# Reading an antibody interface on CbpM

The antibody Fv studied here covers a mostly helical surface of the chaperone modulatory protein CbpM, where arginines lie among leucines and acidic residues. All structures and binding effects are computed, not measured, and may be mistaken.

Target: MTPVLIELTIEEFTQATDLSRDSLMQMVEEGILVPGQKSGQWRFQAQLVARARRASRLHRDLGIDWSGIALALELLDELEQTRRENRRLRQRLGRFLED

Starting antibody: VH: EVQLVQSGAEVKKPGESLKISCKGSGYTSNLYSIGWVRQMPGKGLEWMGDISMFNLAIYYSEKFKVQVTISADKSISTAYLQWSSLKASDTAMYYCARTDILGPADDIYWGQGTLVTVSS VL: DIVMTQTPLSLSVTPGQPASISCRSSQSLLYYNGSNLLHWYLQKPGQSPQLLIYEASNRAEGVPDRFSGSGSGTDFTLKISRVEAEDVGVYYCMQTFGDPRTFGQGTKVEIK

In silico complex, binder last:
Amino acid sequence: MTPVLIELTIEEFTQATDLSRDSLMQMVEEGILVPGQKSGQWRFQAQLVARARRASRLHRDLGIDWSGIALALELLDELEQTRRENRRLRQRLGRFLED
Amino acid sequence: EVQLVQSGAEVKKPGESLKISCKGSGYTSNLYSIGWVRQMPGKGLEWMGDISMFNLAIYYSEKFKVQVTISADKSISTAYLQWSSLKASDTAMYYCARTDILGPADDIYWGQGTLVTVSS
Amino acid sequence: DIVMTQTPLSLSVTPGQPASISCRSSQSLLYYNGSNLLHWYLQKPGQSPQLLIYEASNRAEGVPDRFSGSGSGTDFTLKISRVEAEDVGVYYCMQTFGDPRTFGQGTKVEIK
């Protein structure tokens, strides 16, 4: 069974994030958000709502511009991936040490 | 160790003002926010809003944005929740909570709570 | 606001028996990196909430392995494989996907 993917128009995405259209367009321009296209219109996967909200929170709480937010998110993505891998490795090592 | 210590319980009358505090310690950076959570008697938890301890930017949930004032003093790592005119409906337990500005909120630290009782 | 709906609202469990709590969100909590921004807390009587499970399925440090979380998108479950007396209290799911953060109504767990 293929799951149903929820995709949002720019109008629906604006409502879901409660962010200005200008801010969202800046996020797309900087690569913070990468929407698909369908019939010449942008379509946003619903899970991108969280990334847009995270970018907005960082912009608000740190006061840095959108290009800085784009860099920060790339670094945070790598950091979080590395931390997950570290946890998986530690769990495997803990099992061996207990055995 | 990260700790959040809140000011003590308060008993007030309607119309009085009140400012409660949440003091943090044990942090290695200022990249965090302090949020305020209300728990009305016998009810669940409601996020009221939060303040960045990095630049003092404030977010209010729509329900609370005209009812309370959130503020902070960075020099003493303390956030505040304030009412200009208390109502009986403000009777509740109020928690502060530390959240990470950079990450998802998977590492929240909670204060012990401040019970606010407003009765005639 | 994202509405979080817990079921049941109350559980009475024989010691040593399993318990299961459901949490449903009004929209998907699936983050772009594959994580679900859904967390479980326990509020023991007279105490502050304490984190049990973060990002749907990860146990917080110090949490016994009898607690487990599962689910994705809009449907999530907390399971306690063997309920003990210290597990009594109110369990909340919370989402950090949207603003404001929102909680489920809570599930009161008691020993019978």
């Amino acid at each position: 069974m293929t799951p149903v993917l929820i995709e949002l128009t720019i109008e629906e995405f604006t409502q879901a994030t409660d962010l200005s259209r200008d801010s969202l367009m800046q996020m797309v321009e900087e690569g913070i958000l990468v929407p698909g296209q369908k019939s010449g219109q942008w379509r946003f996967q619903a899970q991108l709502v969280a990334r847009a909200r995270r970018a907005s929170r960082l912009h608000r709480d740190l006061g840095i511009d959108w290009s800085g937010i784009a860099l920060a998110l790339e670094l945070l993505d790598e950091l979080e991936q590395t931390r997950r891998e570290n946890r998986r490795l530690r769990q495997r090592l803990g099992r061996f040490l207990e055995d | 160790e990260v700790q959040l210590v809140q000011s003590g319980a308060e008993v007030k009358k309607p119309g009085e003002s009140l400012k409660i505090s949440c003091k943090g310690s044990g942090y290695t950076s200022n990249l965090y926010s302090i949020g305020w959570v209300r728990q009305m008697p016998g009810k669940g938890l409601e996020w009221m809003g939060d303040i960045s301890m990095f630049n003092l930017a404030i977010y209010y949930s729509e329900k609370f944005k005209v009812q309370v004032t959130i503020s902070a003093d960075k020099s003493i790592s303390t956030a505040y929740l304030q009412w200009s005119s208390l109502k009986a409906s403000d009777t509740a337990m109020y928690y502060c909570a530390r959240t990470d500005i950079l990450g998802p909120a998977d590492d929240i630290y909670w204060g012990q709570g401040t019970l606010v009782t407003v009765s005639s | 606001d994202i509405v979080m709906t817990q079921t049941p609202l109350s559980l009475s469990v024989t010691p040593g028996q399993p318990a299961s709590i459901s949490c449903r969100s009004s929209q998907s909590l699936l983050y772009y990196n594959g994580s679900n921004l859904l967390h479980w807390y326990l509020q023991k009587p007279g105490q502050s909430p304490q984190l049990l499970i973060y990002e749907a399925s990860n146990r917080a440090e110090g949490v016994p392995d009898r607690f487990s979380g599962s689910g994705s998108g809009t449907d999530f479950t907390l399971k306690i494989s063997r309920v003990e007396a210290e597990d009594v209290g109110v369990y909340y799911c919370m989402q950090t996907f949207g603003d404001p953060r929102t909680f489920g109504q809570g599930t009161k767990v008691e020993i019978k």

HC and LC mark the antibody's heavy and light chains, each numbered sequentially; unmarked residues belong to CbpM. Each step is compared with the template, the best design so far, and its swaps carry forward only where stated.

## The heavy and light chain loops

What's the likely effect of HC Ser52 to Glu and LC Tyr32 to Phe?

Prediction: Likely a large loss in binding. HC Ser52 hydrogen-bonds to the Asp61 backbone, and LC Tyr32 to Arg51, Arg54 and Asp77. The variant cannot be placed reliably, but an acid beside Asp61 and a missing hydroxyl are both plausible costs.

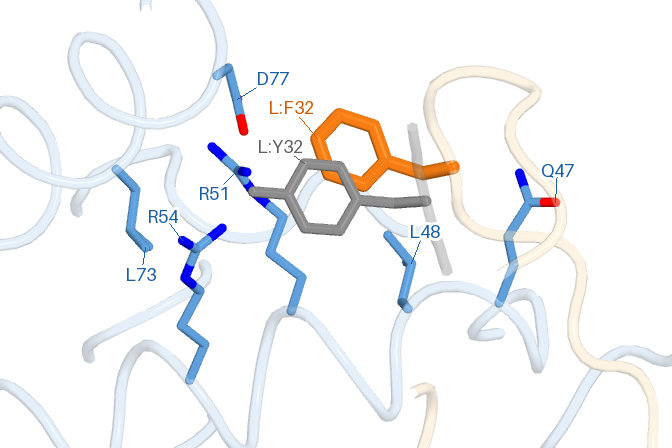
LC Tyr32 to Phe near Arg51, Arg54 and Asp77, with the old side chain gray, the new orange and target residues blue. In every panel, a dashed line is a polar contact in that particular model; the text counts only contacts that most of the models share.

Is binding lost with HC Tyr59 to Met, HC Ile101 to Val and LC Leu37 to Arg?

Prediction: Yes, it declines sharply. In the template, HC Tyr59 rests against Arg60, HC Ile101 against Asp61 and Leu62, and LC Leu37 grazes Ala50. No dependable model of the new complex emerges, leaving the cause open.

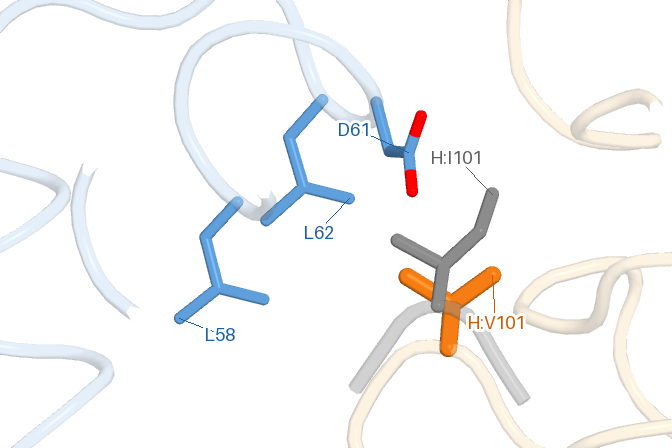
HC Ile101 to Val near Leu58, Asp61 and Leu62.

Tighter or looser binding after LC Asn33 to Asp and LC Phe97 to Gln?

Prediction: Tighter. LC position 97 trades packing against Val49 and Ala50 for a backbone hydrogen bond to Arg57. LC position 33, which skimmed Glu80 and Arg84, now puts a like charge near Glu80, so the contacts only partly explain the gain. Both swaps enter the template.

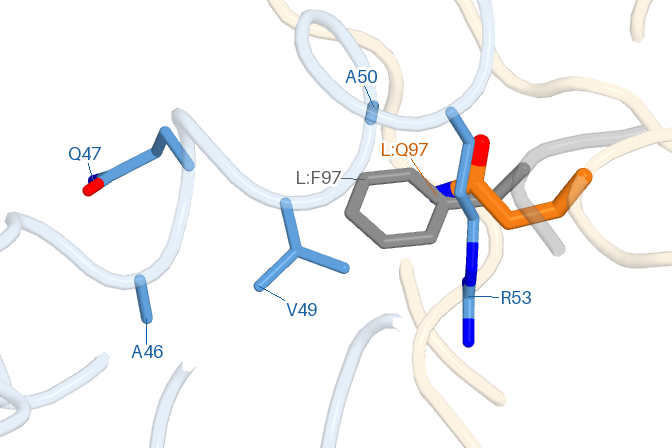
LC Phe97 to Gln near Val49, Ala50 and Arg53.

Do LC Tyr32 to Asp and LC Gln97 to Ser favour or disfavour binding?

Prediction: They favour it. LC Asp32 replaces the tyrosine's hydrogen bonds with a salt bridge to Arg51. LC Ser97 keeps the backbone bond to Arg57 and adds a hydrogen bond to Arg53. Short polar side chains seem to suit these arginines, and both carry forward.

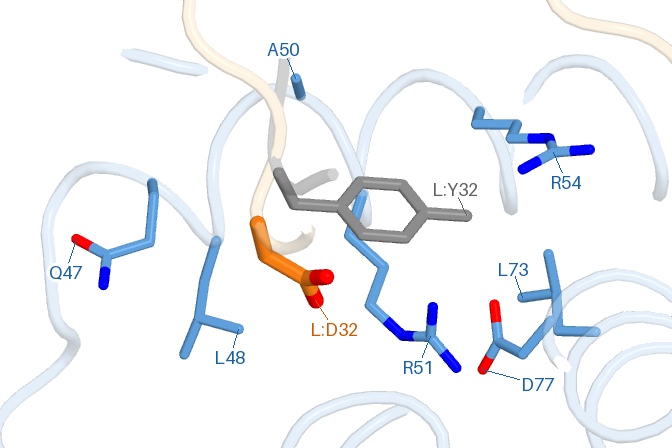
LC Tyr32 to Asp near Gln47, Arg51 and Asp77.

Do HC Ser52 to Thr and HC Ile58 to Phe weaken or strengthen binding?

Prediction: They weaken it greatly. HC Thr52 still touches Asp61 but loses the bond to its backbone, and HC Ile101 leaves Leu62. HC position 58 only brushes Arg60 either way. Threonine's extra methyl may disturb a close fit.

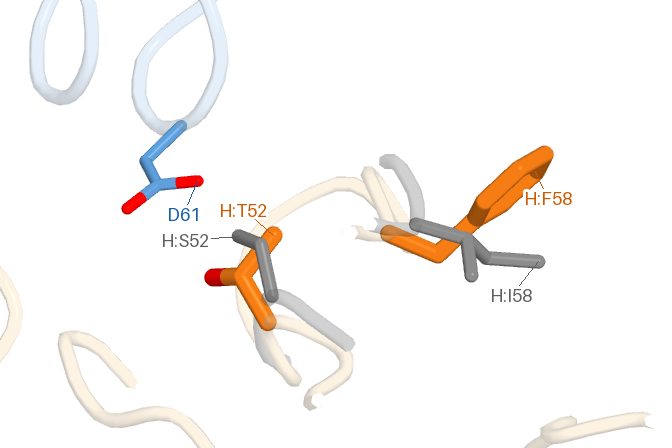
HC Ser52 to Thr and HC Ile58 to Phe, shown with Asp61.

What's the likely effect of LC Gln27 to Ile, LC Ser97 to Asp and LC Asp99 to Gln?

Prediction: Likely a large loss. LC Asp97 gains a salt bridge to Arg53 and LC Gln99 a hydrogen bond to Arg60, but LC Ile27 cannot hydrogen-bond to Arg53. HC Asp50 also loses its bridge to Arg60, and HC Leu102 its backbone bond to Arg54, perhaps outweighing the additions.

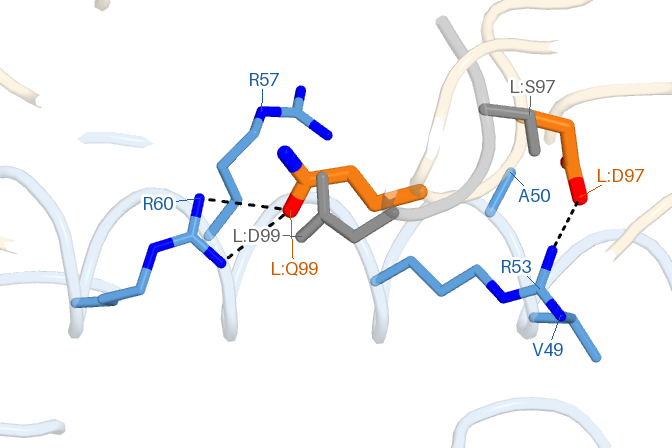
LC Ser97 to Asp and LC Asp99 to Gln near Arg53, Arg57 and Arg60.

Is binding lost with HC Phe54 to Met and LC Tyr31 to His?

Prediction: Yes, it falls steeply. HC Phe54 lies against Leu62, while LC Tyr31 covers Ala50, Arg51 and Arg54, hydrogen-bonding to the last. These broad rings may matter, though the variant's placement is too uncertain to say.

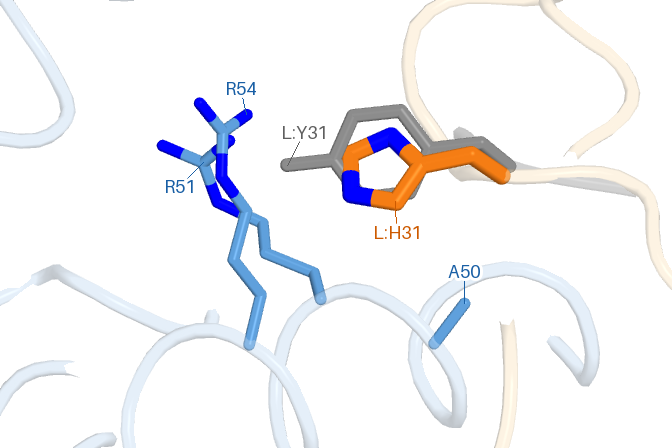
LC Tyr31 to His, overlaid on the template's pose, near Ala50, Arg51 and Arg54.

## The third heavy chain loop and its surroundings

Tighter or looser binding after HC Asp100 to His, HC Pro104 to Trp and HC Asp106 to Gln?

Prediction: Tighter. Where proline hardly reached Glu80, HC Trp104 hydrogen-bonds to it and lies across Leu76, Leu79 and Arg83. An indole offers both a broad nonpolar face and an NH donor. HC His100 makes no lasting contact and HC Gln106 grazes Arg83, but the contributions cannot be separated. All three join the template.

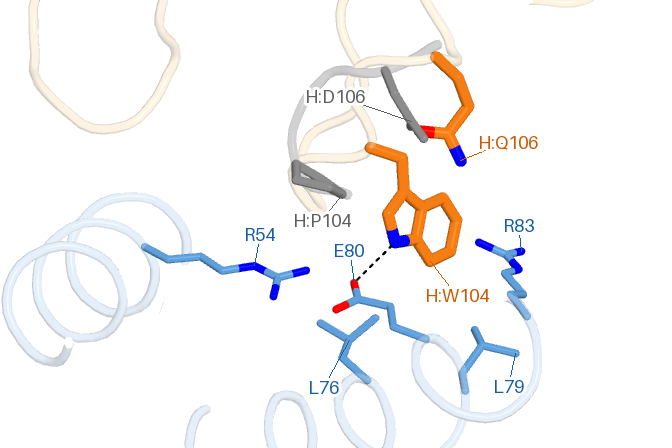
HC Pro104 to Trp and HC Asp106 to Gln near Leu76, Leu79, Glu80 and Arg83.

Do HC Leu102 to Asp and LC Arg59 to Tyr favour or disfavour binding?

Prediction: They disfavour it. HC Asp102 forms a salt bridge with Arg54 but gives up the backbone bond to it and the packing against Leu76. Nearby Glu80 probably makes an acid less welcome still. LC position 59 has no stable contact in either form.

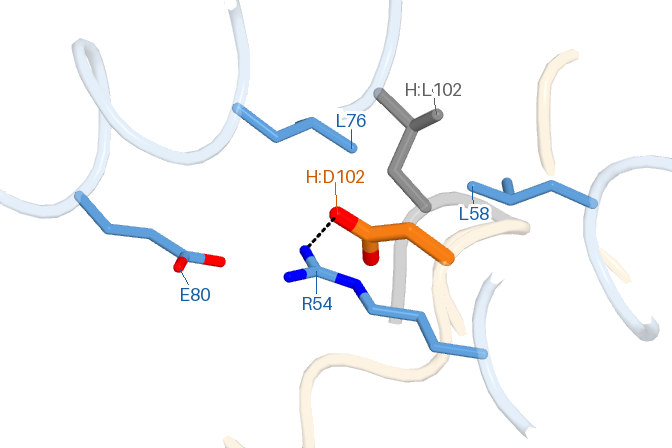
HC Leu102 to Asp near Arg54, Leu76 and Glu80.

Do HC Asn55 to Ser, LC Tyr31 to His and LC Asp33 to Asn weaken or strengthen binding?

Prediction: They weaken it greatly. HC Ser55 keeps the bonds to the Arg60 and Asp61 backbone but no longer packs against Asp61. LC His31 retains only Ala50, releasing Arg51 and Arg54. LC Asn33 hydrogen-bonds to Glu80 and Arg84, but lacks the salt bridge that the template now makes with Arg84.

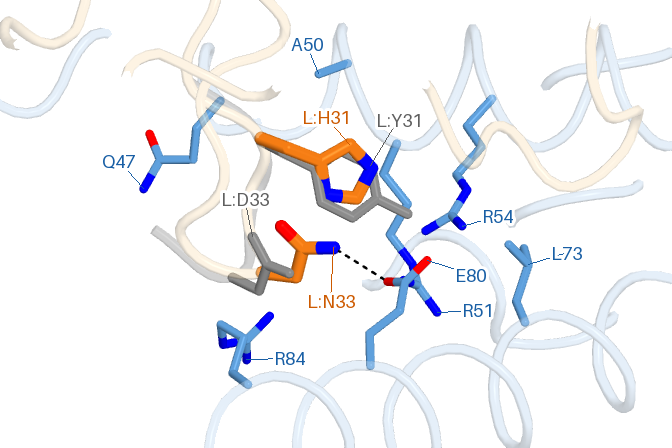
LC Tyr31 to His and LC Asp33 to Asn near Arg51, Arg54, Glu80 and Arg84.

What's the likely effect of HC Gln106 to Asp, LC Asp33 to Asn and LC Ser97 to Trp?

Prediction: Likely a large loss. HC Asp106 gains a salt bridge to Arg83 as LC Asn33 drops the one to Arg84. LC Trp97 presses against Ala50 and Arg53, which loses its hydrogen bonds to LC positions 27 and 97. HC Trp104 also leaves Leu76, suggesting a wider shift.

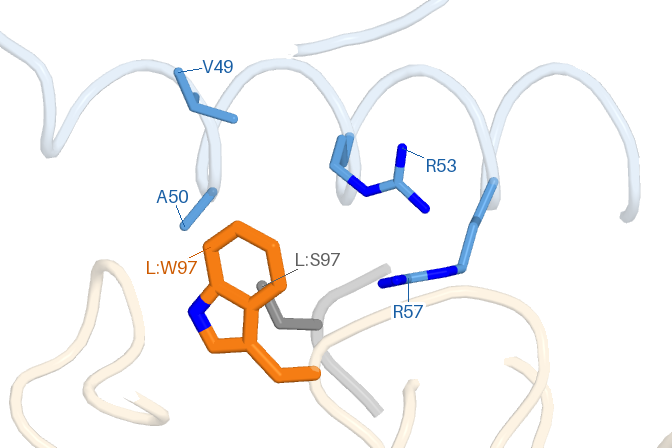
LC Ser97 to Trp near Ala50, Arg53 and Arg57.

Is binding lost with HC Ile101 to Lys and LC Asp33 to Tyr?

Prediction: Yes, it declines sharply. HC Lys101 still meets Asp61 and Leu62, though its charge may suit the leucine poorly. LC Tyr33 exchanges the Arg84 bridge for contacts with Asp77 and Gln81, while LC Tyr31 loses its bond to Arg51.

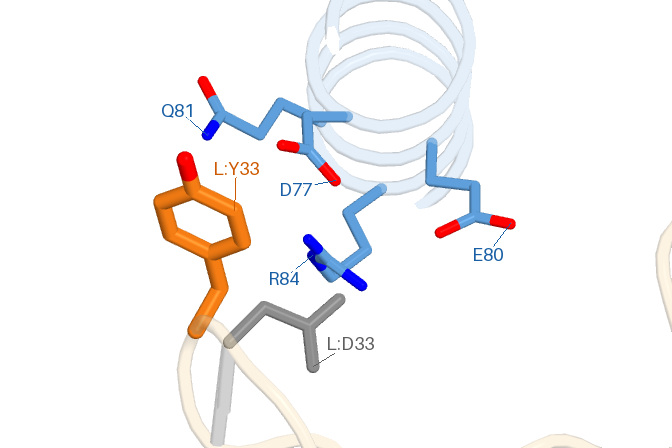
LC Asp33 to Tyr near Asp77, Gln81 and Arg84.

## Around Asp61 and along the helices

Tighter or looser binding after HC Asn55 to Ser and HC Trp104 to Leu?

Prediction: Much looser. HC Ser55 again sheds packing against Asp61. HC Leu104 only skims Leu76, Leu79 and Arg83 and makes no bond to Glu80. Both smaller side chains appear to leave useful surface uncovered.

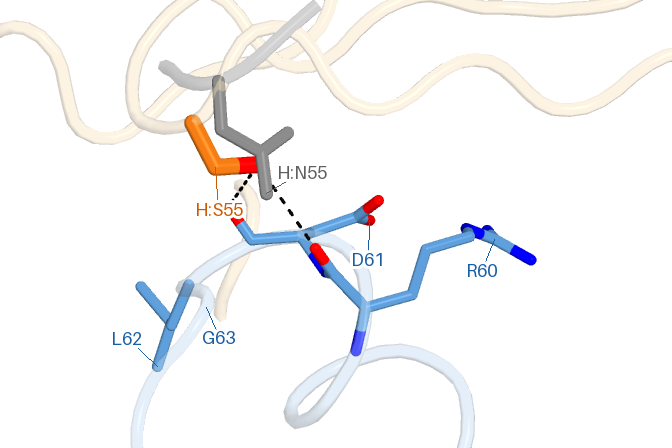
HC Asn55 to Ser near Arg60 and Asp61.

Do HC Asn55 to Gln, LC Ser97 to Arg and LC Gly98 to Arg favour or disfavour binding?

Prediction: They strongly disfavour it. With no trustworthy pose, explanations are tentative. Glutamine may overreach the backbone that HC Asn55 holds, and the new arginines would face Arg53 and Arg57, inviting repulsion.

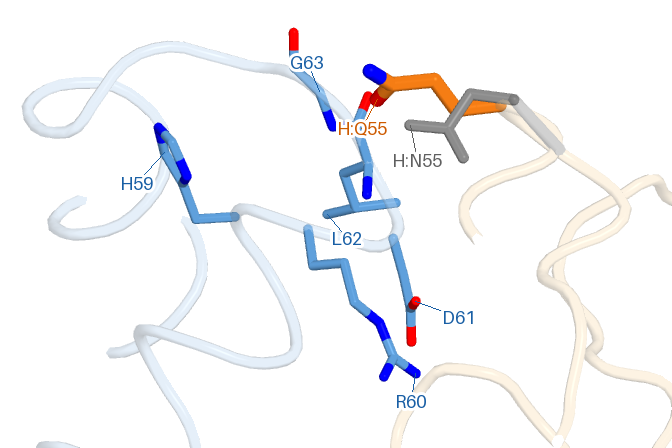
HC Asn55 to Gln near Arg60, Asp61 and Gly63.

Do LC Tyr31 to Arg and LC Tyr54 to Asp weaken or strengthen binding?

Prediction: They weaken it. LC Arg31 bridges to Glu80 but forfeits the hydrogen bonds to Arg51 and Arg54 and sets a positive charge beside the latter. In the framework, LC Asp54 loses a faint contact with Arg87.

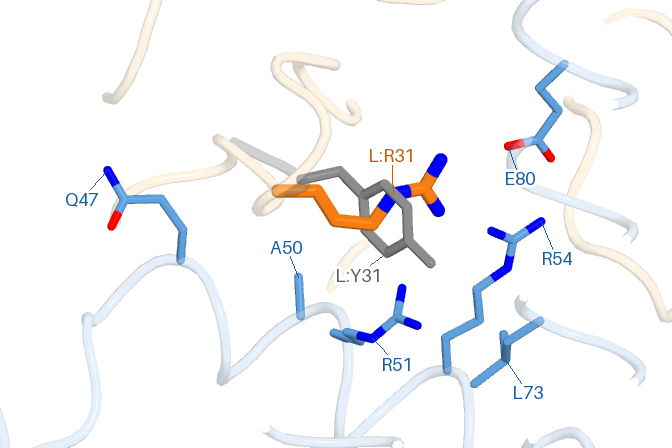
LC Tyr31 to Arg near Arg51, Arg54 and Glu80.

What's the likely effect of LC Asp33 to Leu and LC Glu55 to Asp?

Prediction: Likely a loss. LC Leu33 cannot bridge to Arg84, and neighbouring LC Asp32 stops packing against Gln47, Leu48 and Arg51, so the loop may sit less snugly. LC position 55 makes no lasting contact before or after.

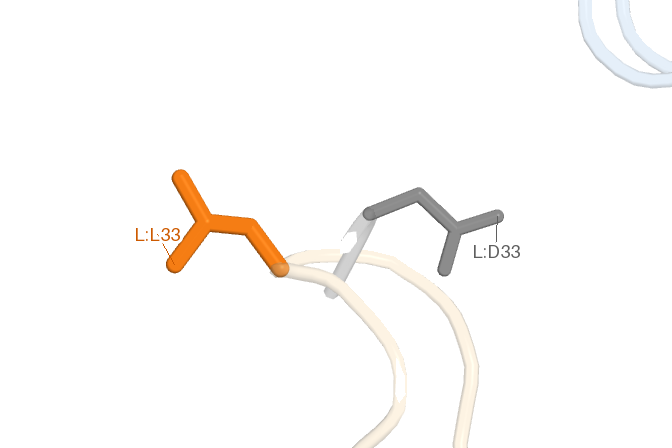
LC Asp33 to Leu, with the template overlaid on the new pose and no target residue close enough to draw.

## The whole interface

The best design comes from the step introducing HC His100, HC Trp104 and HC Gln106, and also carries LC Asp32, LC Asp33 and LC Ser97. It is predicted to bind far better than the start.

Final antibody: VH: EVQLVQSGAEVKKPGESLKISCKGSGYTSNLYSIGWVRQMPGKGLEWMGDISMFNLAIYYSEKFKVQVTISADKSISTAYLQWSSLKASDTAMYYCARTHILGWAQDIYWGQGTLVTVSS VL: DIVMTQTPLSLSVTPGQPASISCRSSQSLLYDDGSNLLHWYLQKPGQSPQLLIYEASNRAEGVPDRFSGSGSGTDFTLKISRVEAEDVGVYYCMQTSGDPRTFGQGTKVEIK

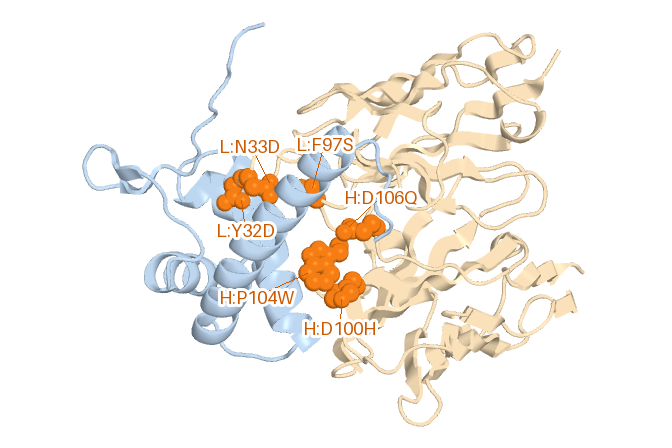
The final complex, with CbpM pale blue, the antibody pale orange and side chains that differ from the start as orange spheres.

Because every step combines swaps, preferences at single positions are inferences. From Arg60 to Leu62, the predictions favour an acid at HC 50, compact hydrogen-bonding partners in HC Ser52 and HC Asn55, and nonpolar packing from HC Phe54, HC Tyr59 and HC Ile101. Around Leu76, they favour hydrophobic HC Leu102 and the broad ring of HC Trp104.

Along the arginines, they favour aromatic LC Tyr31, small polar LC Ser97, and acids at LC 32, 33 and 99 facing Arg51, Arg84 and Arg57. They argue against positive charge beside these arginines, bulk at HC 52 or LC 97, and new salt bridges that cost existing packing or hydrogen bonds.